The starting design was a 228-residue antibody Fv that sat with both variable domains against a bacterial CRISPR-associated endonuclease Cas1 sequence, possibly just one domain of the protein.

Target: MIKRIVEVSQAGTFLSVKLGQLVVRRDGQAVGQVPCEDIGVLLVDHTGVTYTHSVLTTLLEHGAAVVICNGQHHPAGMLMPMEGNSVQT

Starting design: VH: QVQLQESGPGLVKPSQTLSLTCTVSGYSITSGSVWNWIRQHPGKGLEWIGYITYSGRTYYNPSLKSRVTISRDTSKNQFSLKLSSVTAADTAVYYCARVEGLTIYWGQGTLVTVSS VL: DVVMTQSPLSLPVTLGQPASISCRSSQSLSGLFGGNSFEWFQQRPGQSPRLLIYGVSRRASGVPDRFSGSGSGTDFTLKISRVEAEDVGVYYCYQNAFSPETFGQGTKLEIK

The predicted pose of the binder on its target:
Amino acid sequence: MIKRIVEVSQAGTFLSVKLGQLVVRRDGQAVGQVPCEDIGVLLVDHTGVTYTHSVLTTLLEHGAAVVICNGQHHPAGMLMPMEGNSVQT
Amino acid sequence: QVQLQESGPGLVKPSQTLSLTCTVSGYSITSGSVWNWIRQHPGKGLEWIGYITYSGRTYYNPSLKSRVTISRDTSKNQFSLKLSSVTAADTAVYYCARVEGLTIYWGQGTLVTVSS
Amino acid sequence: DVVMTQSPLSLPVTLGQPASISCRSSQSLSGLFGGNSFEWFQQRPGQSPRLLIYGVSRRASGVPDRFSGSGSGTDFTLKISRVEAEDVGVYYCYQNAFSPETFGQGTKLEIK
């Protein structure tokens, strides 16, 4: 499996998770979706991007990292999984 | 158009394993998407059970305490649910589903009753 | 888990009259970094559920403007300004702000 870097850099973007897919909305409409398992890194590069708590927990549980950039477009921090990929029973 | 159809026994005895299959047509389950099981309890509403991804990885609702196994048969374009040690509380209409954008595409649903 | 509690559970309405359905979540859906991730689904008799309202107040494609959603935090409302015969069914609230995703128990709307 190939893990992707998903970059979100536009103001007014809202991220949520629906049944295992990251849903990207702008101006209230879905503009894209990505299976959470495909994401190796979510790069949030705009202070106007919003997201739910479930985006963070779901991506971390799928083994993804989340990188948050500051207003100068520089990485300010990263959320890392406590465990790697898993197959739940 | 993508269609999902549930199949399996409508009656399961307590303590046995509930086993259902979703047959997908119009889209290969290995080409993309996330393939979900959701159930609808009488008088309680909907509960997400878990999913299997197009690459075959599984993720489950923690509240079902490892009683759930989701698997697939790619040669038949099917994915399946097994729920072990069932009780009357597991009586529900079971749906398979996928998401595209904001839309959930549901199967027809199949009632499973857990009764002696 | 976030518990979604609907009221009323049964809603008989006269054709052409308004209807209102409430949903309360057991914790705020506002979150630290995002807006409300709250939706309404409609399930007509004999059909699977369909998305009606997303993002608290935005109508899904093809949903008539007589449907409106409002609310924030823990309290949310679906309103139908003028009930039509096709609106009969069960309405569910839903949250995907927290994992696992959870639904309300449903409100059955009937024409009396």
């Amino acid at each position: 499996m190939i893990k992707r870097i998903v970059e979100v850099s536009q103001a007014g973007t809202f991220l949520s998770v629906k049944l295992g897919q990251l849903v990207v909305r702008r101006d209230g409409q879905a503009v894209g979706q990505v299976p959470c398992e495909d994401i190796g890194v979510l790069l949030v590069d705009h202070t106007g991007v919003t997201y739910t708590h479930s985006v963070l927990t779901t991506l971390l549980e799928h083994g993804a990292a989340v990188v948050i950039c500051n207003g100068q477009h520089h990485p300010a921090g990263m959320l890392m999984p406590m465990e790697g990929n898993s197959v739940q029973t | 158009q993508v269609q999902l159809q549930e199949s399996g026994p409508g009656l399961v005895k307590p303590s046995q394993t509930l086993s259902l299959t979703c047959t997908v047509s119009g889209y290969s389950i290995t080409s993309g998407s996330v393939w979900n099981w959701i159930r609808q309890h009488p008088g309680k509403g909907l509960e997400w059970i878990g999913y299997i991804t197009y690459s075959g990885r599984t993720y489950y609702n923690p509240s079902l305490k490892s009683r759930v196994t989701i698997s697939r048969d790619t040669s038949k374009n099917q994915f399946s649910l097994k729920l072990s040690s069932v009780t009357a509380a597991d009586t529900a209409v079971y749906y398979c589903a996928r998401v595209e954008g904001l839309t959930i595409y549901w199967g027809q649903g199949t009632l499973v009753t857990v009764s002696s | 888990d976030v518990v979604m509690t609907q009221s009323p559970l049964s809603l008989p309405v006269t054709l052409g009259q308004p209807a209102s359905i409430s949903c309360r979540s057991s914790q705020s859906l506002s979150g630290l970094f995002g807006g409300n991730s709250f939706e309404w689904f409609q399930q007509r008799p004999g059909q699977s559920p369909r998305l009606l309202i997303y993002g608290v107040s935005r109508r899904a494609s093809g949903v008539p403007d007589r449907f409106s959603g409002s609310g924030s935090g823990t309290d949310f409302t679906l309103k139908i300004s003028r009930v039509e015969a096709e609106d009969v069914g069960v309405y569910y609230c839903y949250q995907n702000a927290f994992s696992p995703e959870t639904f309300g128990q449903g409100t059955k709307l009937e024409i009396k």

All complexes were modeled, so structures and binding outcomes alike are predictions rather than measurements. H: and L: mark the binder's heavy and light chains, numbered sequentially, and unprefixed residues belong to the target.

The target's Lys18 and Leu19 lay between the two chains, with Lys18 salt-bridged to L:Glu39. CDR-H2 reached Glu37, Asp38 and His62, while CDR-L3 met His53 and Ser54. Each mutant was built on, and compared with, the best design so far, called the parent.

What L:Ser37Ala did to predicted binding was improve it. This CDR-L1 serine had grazed Phe14, Ser16 and Thr52. Alanine still brushed Phe14 and Thr52, and L:Ala97 gained a backbone hydrogen bond with His53. A small nonpolar group may fit better beside the phenyl ring. This mutant became the parent.

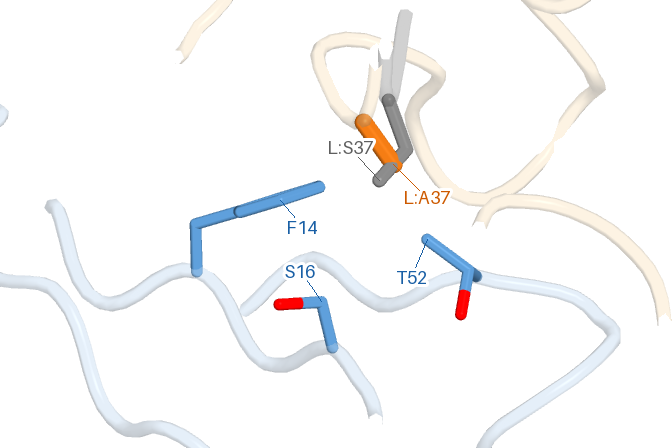
L:Ser37Ala, with the old side chain gray, the new one orange, and target Phe14, Ser16 and Thr52 blue. These views use one predicted model apiece and draw its polar contacts as dashes; some don't hold up in repeat predictions, and the text doesn't count them.

The H:Val99Asp plus L:Tyr54Glu mutant showed far poorer predicted binding. The CDR-H3 valine had rested against Lys18 and Leu19, and the framework tyrosine against Arg25. No reliable pose emerged, so the cost of burying a charge beside Leu19 is only a possible explanation.

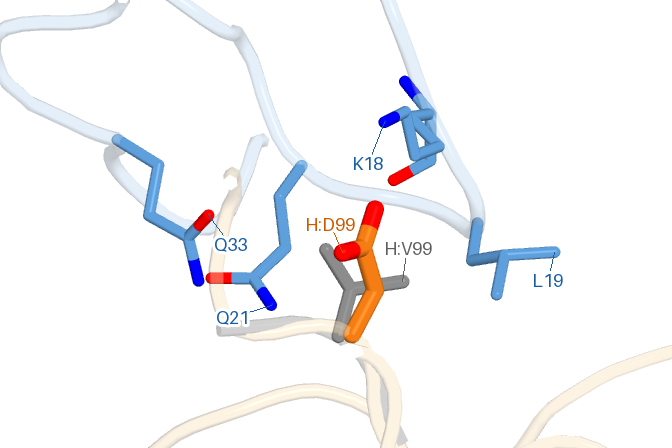
H:Val99Asp with target Lys18, Leu19, Gln21 and Gln33.

L:Gly34Ala plus L:Tyr94Thr versus the parent gave a large predicted advantage to the parent. Both original residues had only skimmed the target. However, L:Phe33 lost its backbone hydrogen bond with Tyr51 and L:Glu101 its packing on Lys18, suggesting that one or both replacements disturbed the light-chain loops.

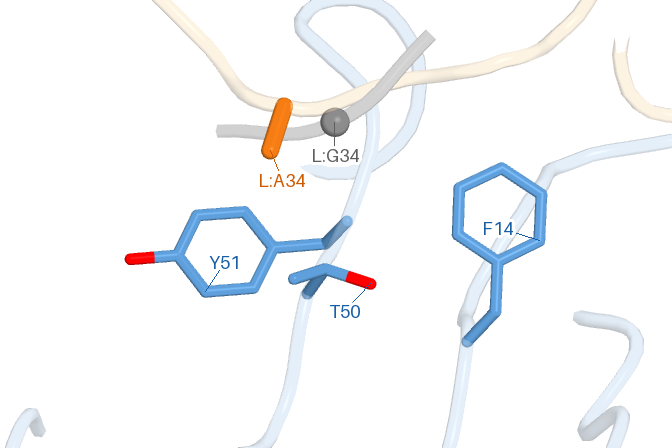
L:Gly34Ala with target Phe14, Thr50 and Tyr51.

L:Tyr54Asn seemed binding-neutral in the model, and the parent stayed. Asparagine gave up the ring's packing on Arg25 and the hydrogen bond to the Gly28 backbone, while the H:Val99 backbone gained one to Gln33. The tyrosine's contacts were apparently dispensable or compensated.

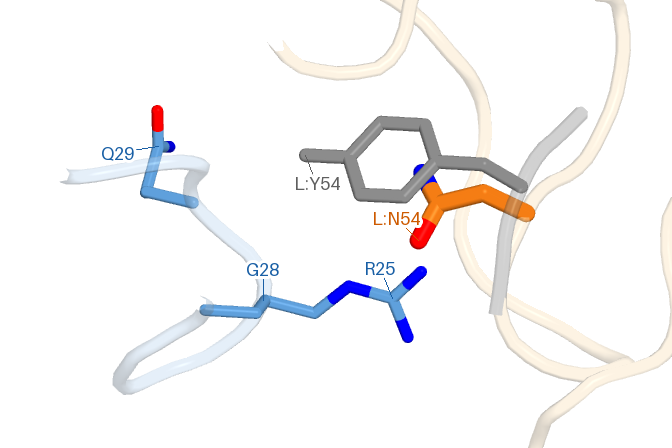
L:Tyr54Asn with target Arg25, Gly28 and Gln29.

For H:Asn36Leu plus H:Ile104Ser, computed binding was far weaker than the parent's. The CDR-H1 asparagine had hydrogen-bonded to the Leu19 backbone, and the CDR-H3 isoleucine had packed against Lys18 and Leu19. Leucine's side chain cannot form that bond and serine offers little nonpolar surface. Either could have mattered, but the mutant could not be placed with confidence.

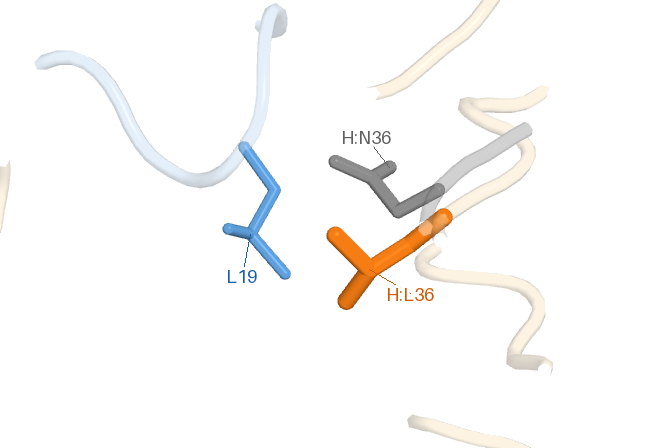
H:Asn36Leu laid onto the parent's pose, beside target Leu19.

Against the target, L:Asn36Pro was predicted to perform on par with the parent, and it was not kept. Glancing CDR-L1 contacts with Phe14 and Arg25 disappeared, while H:Val99 settled against Gln21. This asparagine probably contributed little.

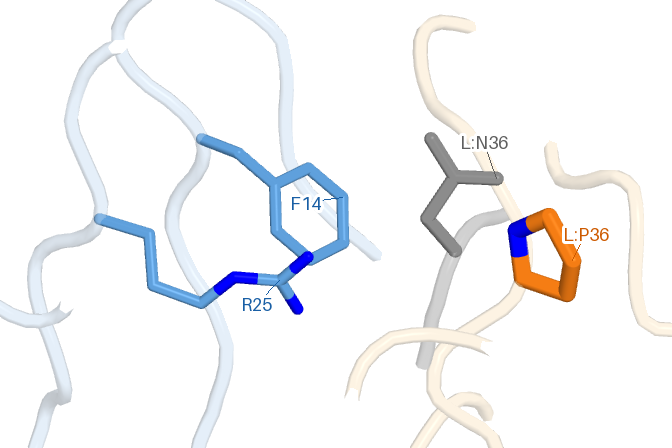
L:Asn36Pro with target Phe14 and Arg25.

What H:Leu102Arg plus L:Phe33Tyr did to modeled binding was reduce it sharply. In CDR-H3, arginine kept the backbone bond to Lys18 and added a hydrogen bond to Gly28 and packing on Gln29. In CDR-L1, tyrosine lost the phenylalanine's packing and backbone bond with Tyr51. Added contacts did not guarantee a gain, though neither replacement could be blamed alone.

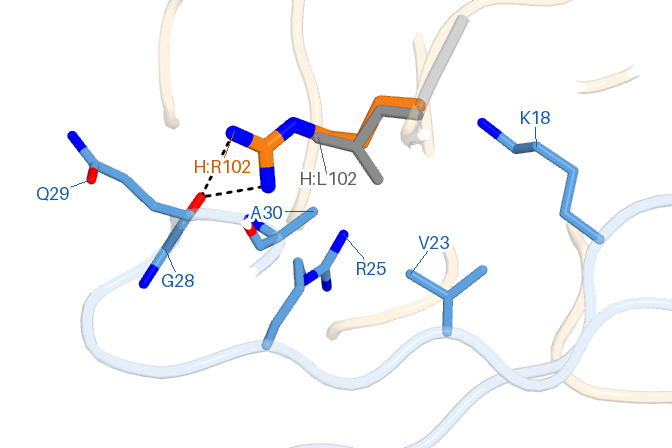
H:Leu102Arg with target Lys18, Gly28, Gln29 and Ala30.

The L:Arg58His mutant showed essentially unchanged predicted binding and was set aside. This CDR-L2 position stopped touching Gly28, and L:Phe33 lost its backbone bond with Tyr51, so neither contact looked essential.

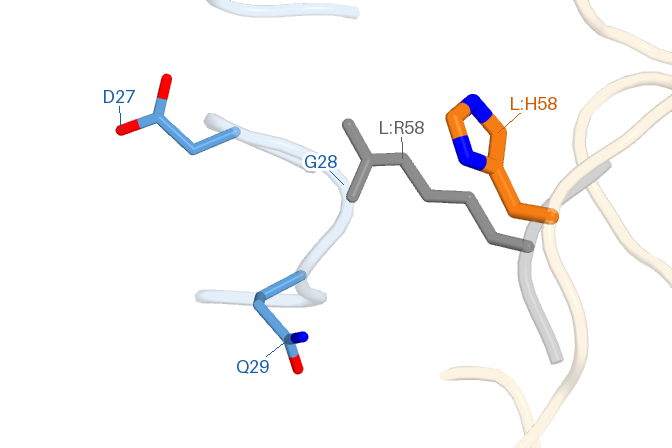
L:Arg58His with target Asp27, Gly28 and Gln29.

Comparing H:Tyr51Phe plus H:Tyr54Phe with the parent, the prediction strongly favored the parent. Both CDR-H2 rings kept their packing, but without hydroxyls H:Phe51 could not hydrogen-bond to His62, nor H:Phe54 to Asp38. At least one of those bonds probably mattered.

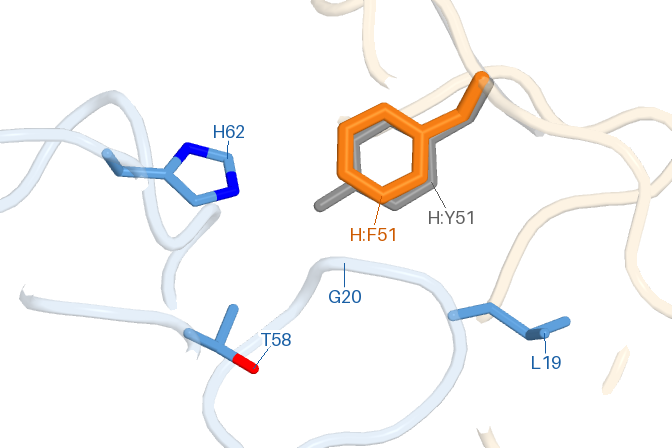
H:Tyr51Phe with target Leu19, Gly20 and His62.

H:Ile104Pro plus L:Phe98Leu seemed to hurt computed binding badly. Isoleucine had lain against Lys18 and Leu19, and the CDR-L3 phenylalanine against His53. Proline may have distorted CDR-H3, but without a trustworthy pose the cause stayed open.

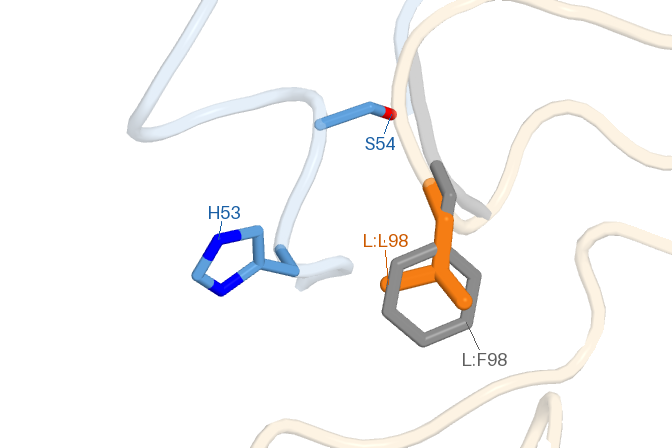
L:Phe98Leu with target His53 and Ser54.

With H:Tyr51Trp alone, expected binding was weaker than the parent's. Tryptophan still covered Leu19 and Gly20 but made no hydrogen bond to His62, and H:Arg57 sat near the like-charged Lys3. Aromatic bulk apparently could not substitute for a well-placed hydroxyl.

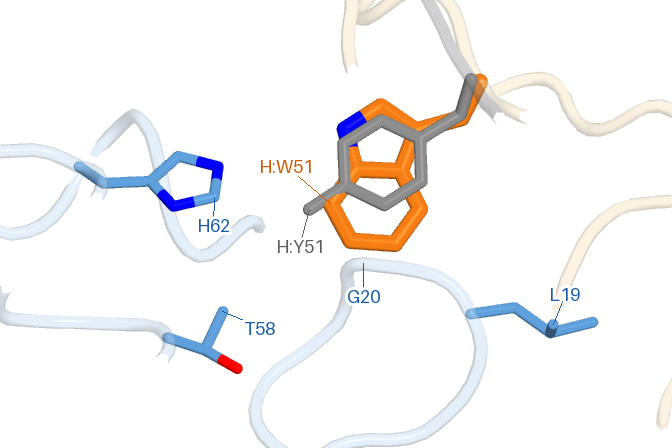
H:Tyr51Trp with target Leu19, Gly20 and His62.

Against the target, L:Asn96Ser was predicted to perform far worse than the parent. Serine kept the backbone bond to Ser54 but lost the hydrogen bond to the Val17 backbone, presumably being too short. L:Phe33, L:Ala97 and L:Glu101 also lost contacts, suggesting that this CDR-L3 asparagine helped seat its surroundings.

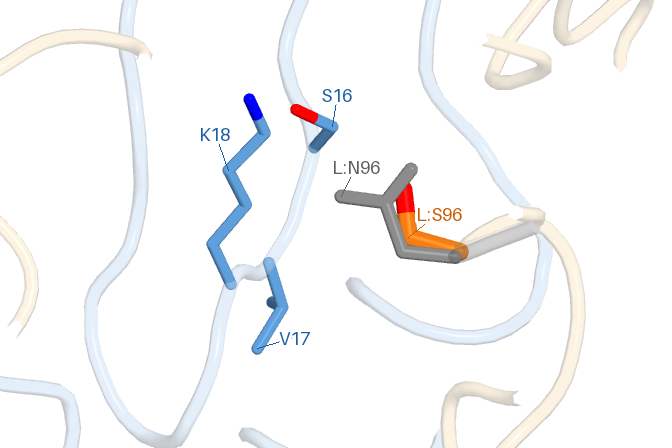
L:Asn96Ser with target Ser16, Val17 and Lys18.

The effect of H:Val99Pro on predicted binding was to improve it. Proline retained the packing on Lys18 and Leu19 and traded a backbone hydrogen bond to Gln21 for packing there. The H:Ser55 backbone gained a bond to Glu37, while L:Phe33 lost its bond with Tyr51. The ring may have stiffened CDR-H3 while keeping the site nonpolar. This became the parent.

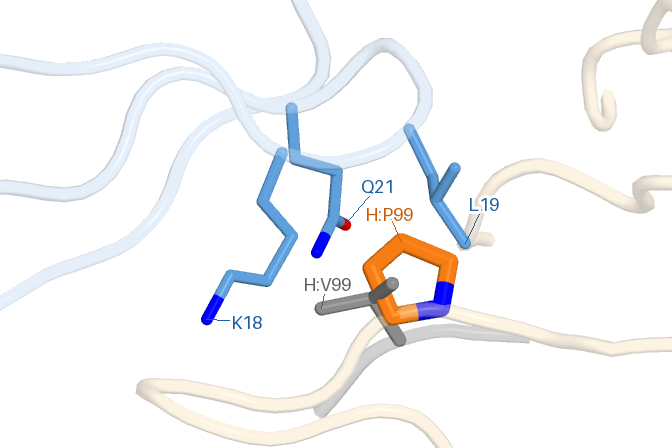
H:Val99Pro with target Lys18, Leu19 and Gln21.

The H:Asn36Ala plus H:Tyr51Asn mutant showed poorer modeled binding. Alanine dropped the hydrogen bond to the Leu19 backbone, and the new asparagine supplied one instead. That apparently did not make up for the losses, which included the tyrosine's packing and its bond to His62.

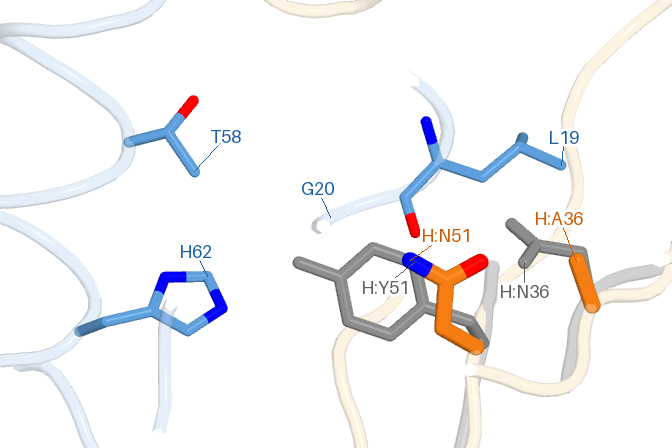
H:Tyr51Asn and H:Asn36Ala with target Leu19, Gly20 and His62.

H:Tyr59Lys plus L:Phe33Gly versus the parent gave the predicted advantage to the mutant. In CDR-H2, lysine exchanged packing on His62 for a salt bridge with Glu61. Glycine gave up the packing on Tyr51 and only grazed Thr50. The new charge pair is a plausible reason for the gain, but neither replacement was tested alone. Both were carried forward.

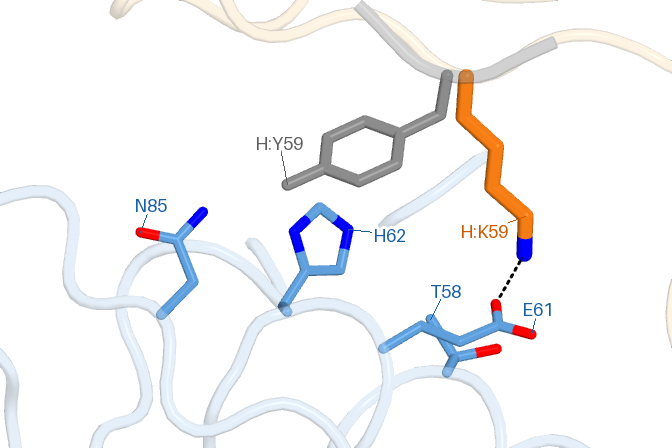
H:Tyr59Lys with target Thr58, Glu61 and His62.

L:Glu101Phe seemed to hurt binding severely in the model. The CDR-L3 glutamate had packed on Lys18 and Leu19 and hydrogen-bonded to the Leu19 backbone. Phenylalanine lay against Val17 and Ser54 instead, probably leaving that backbone short of a polar partner.

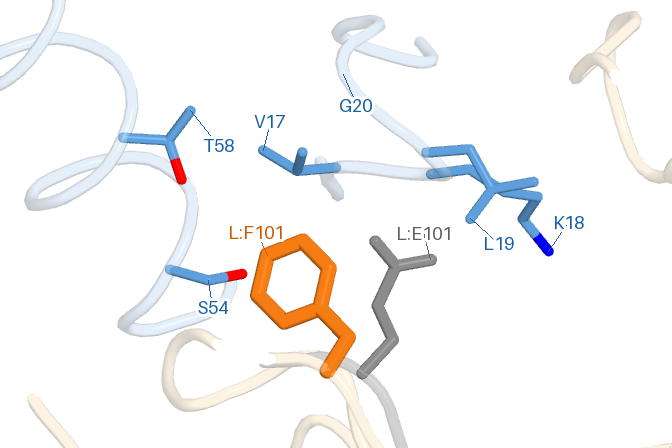
L:Glu101Phe with target Val17, Lys18, Leu19 and Ser54.

For H:Gly32Arg plus H:Thr53Ser, computed binding was level with the parent's, and the pair was not kept. The CDR-H1 arginine formed a salt bridge with Asp38 but approached the positive Arg4. Serine preserved the threonine's hydrogen bond to Glu37 without its packing. Gains and losses may have canceled.

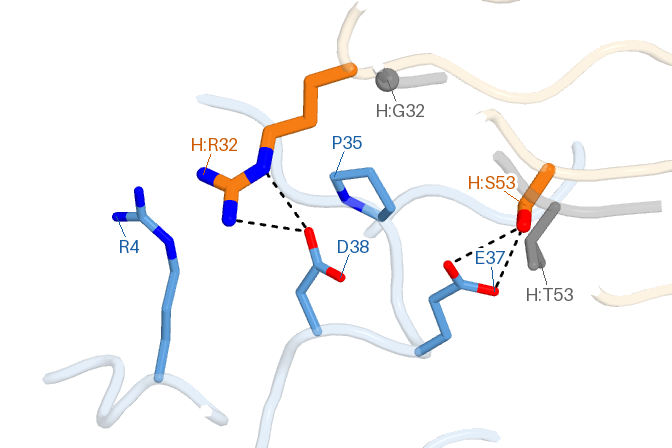
H:Gly32Arg and H:Thr53Ser with target Arg4, Pro35, Glu37 and Asp38.

Against the target, L:Ala37Met was expected to perform far worse than the parent. Methionine pressed on Phe14, Ser16 and Thr52, a patch alanine had only brushed. The extra packing does not itself explain the drop, but the site may be too tight for a long side chain.

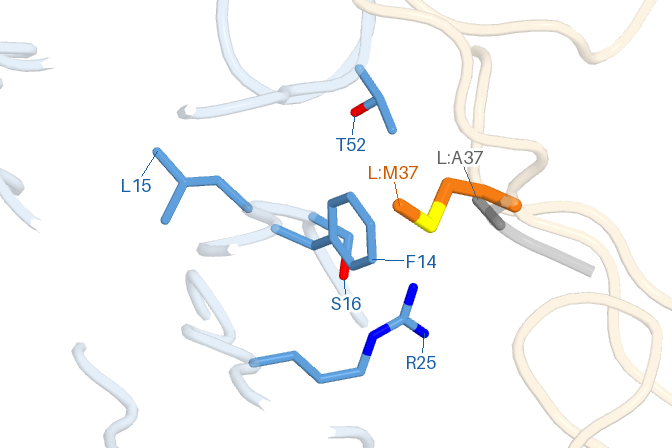
L:Ala37Met with target Phe14, Ser16 and Thr52.

The best design overall carried L:Ser37Ala, H:Val99Pro, H:Tyr59Lys and L:Phe33Gly. It had a confidently modeled interface and was predicted to bind far better than the start.

Final design: VH: QVQLQESGPGLVKPSQTLSLTCTVSGYSITSGSVWNWIRQHPGKGLEWIGYITYSGRTKYNPSLKSRVTISRDTSKNQFSLKLSSVTAADTAVYYCARPEGLTIYWGQGTLVTVSS VL: DVVMTQSPLSLPVTLGQPASISCRSSQSLSGLGGGNAFEWFQQRPGQSPRLLIYGVSRRASGVPDRFSGSGSGTDFTLKISRVEAEDVGVYYCYQNAFSPETFGQGTKLEIK

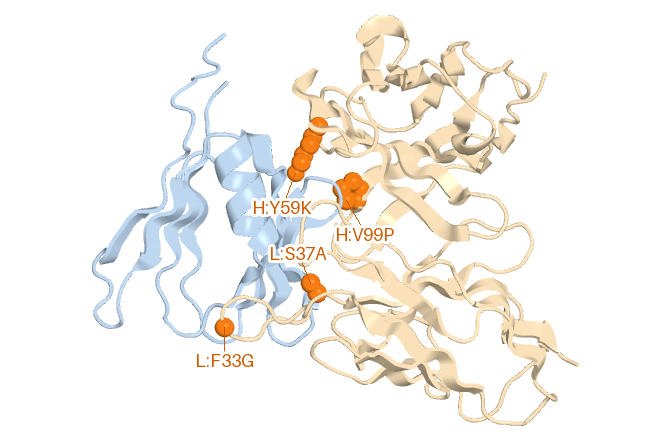
The final complex, with the target pale blue, the binder pale orange and the changed side chains as orange spheres.

For this target, the predictions favor surrounding Lys18 and Leu19 with nonpolar side chains, such as H:Pro99 and H:Ile104, while giving the nearby target backbone polar partners. L:Asn96 and L:Glu101 have the clearest support in that role, whereas H:Asn36, like H:Ile104, was changed only in pairs. The salt bridge from L:Glu39 to Lys18 persisted but went untested.

They also favor tyrosine at H:51 to reach His62, a small alanine at L:37, and lysine at H:59 facing Glu61 together with glycine at L:33. L:Asn36, L:Tyr54 and L:Arg58 each tolerated a replacement. The changes to avoid, according to the models, are adding bulk at L:37, stripping both hydroxyls from H:Tyr51 and H:Tyr54, and giving up the hydrogen bonds to the Val17 and Leu19 backbone.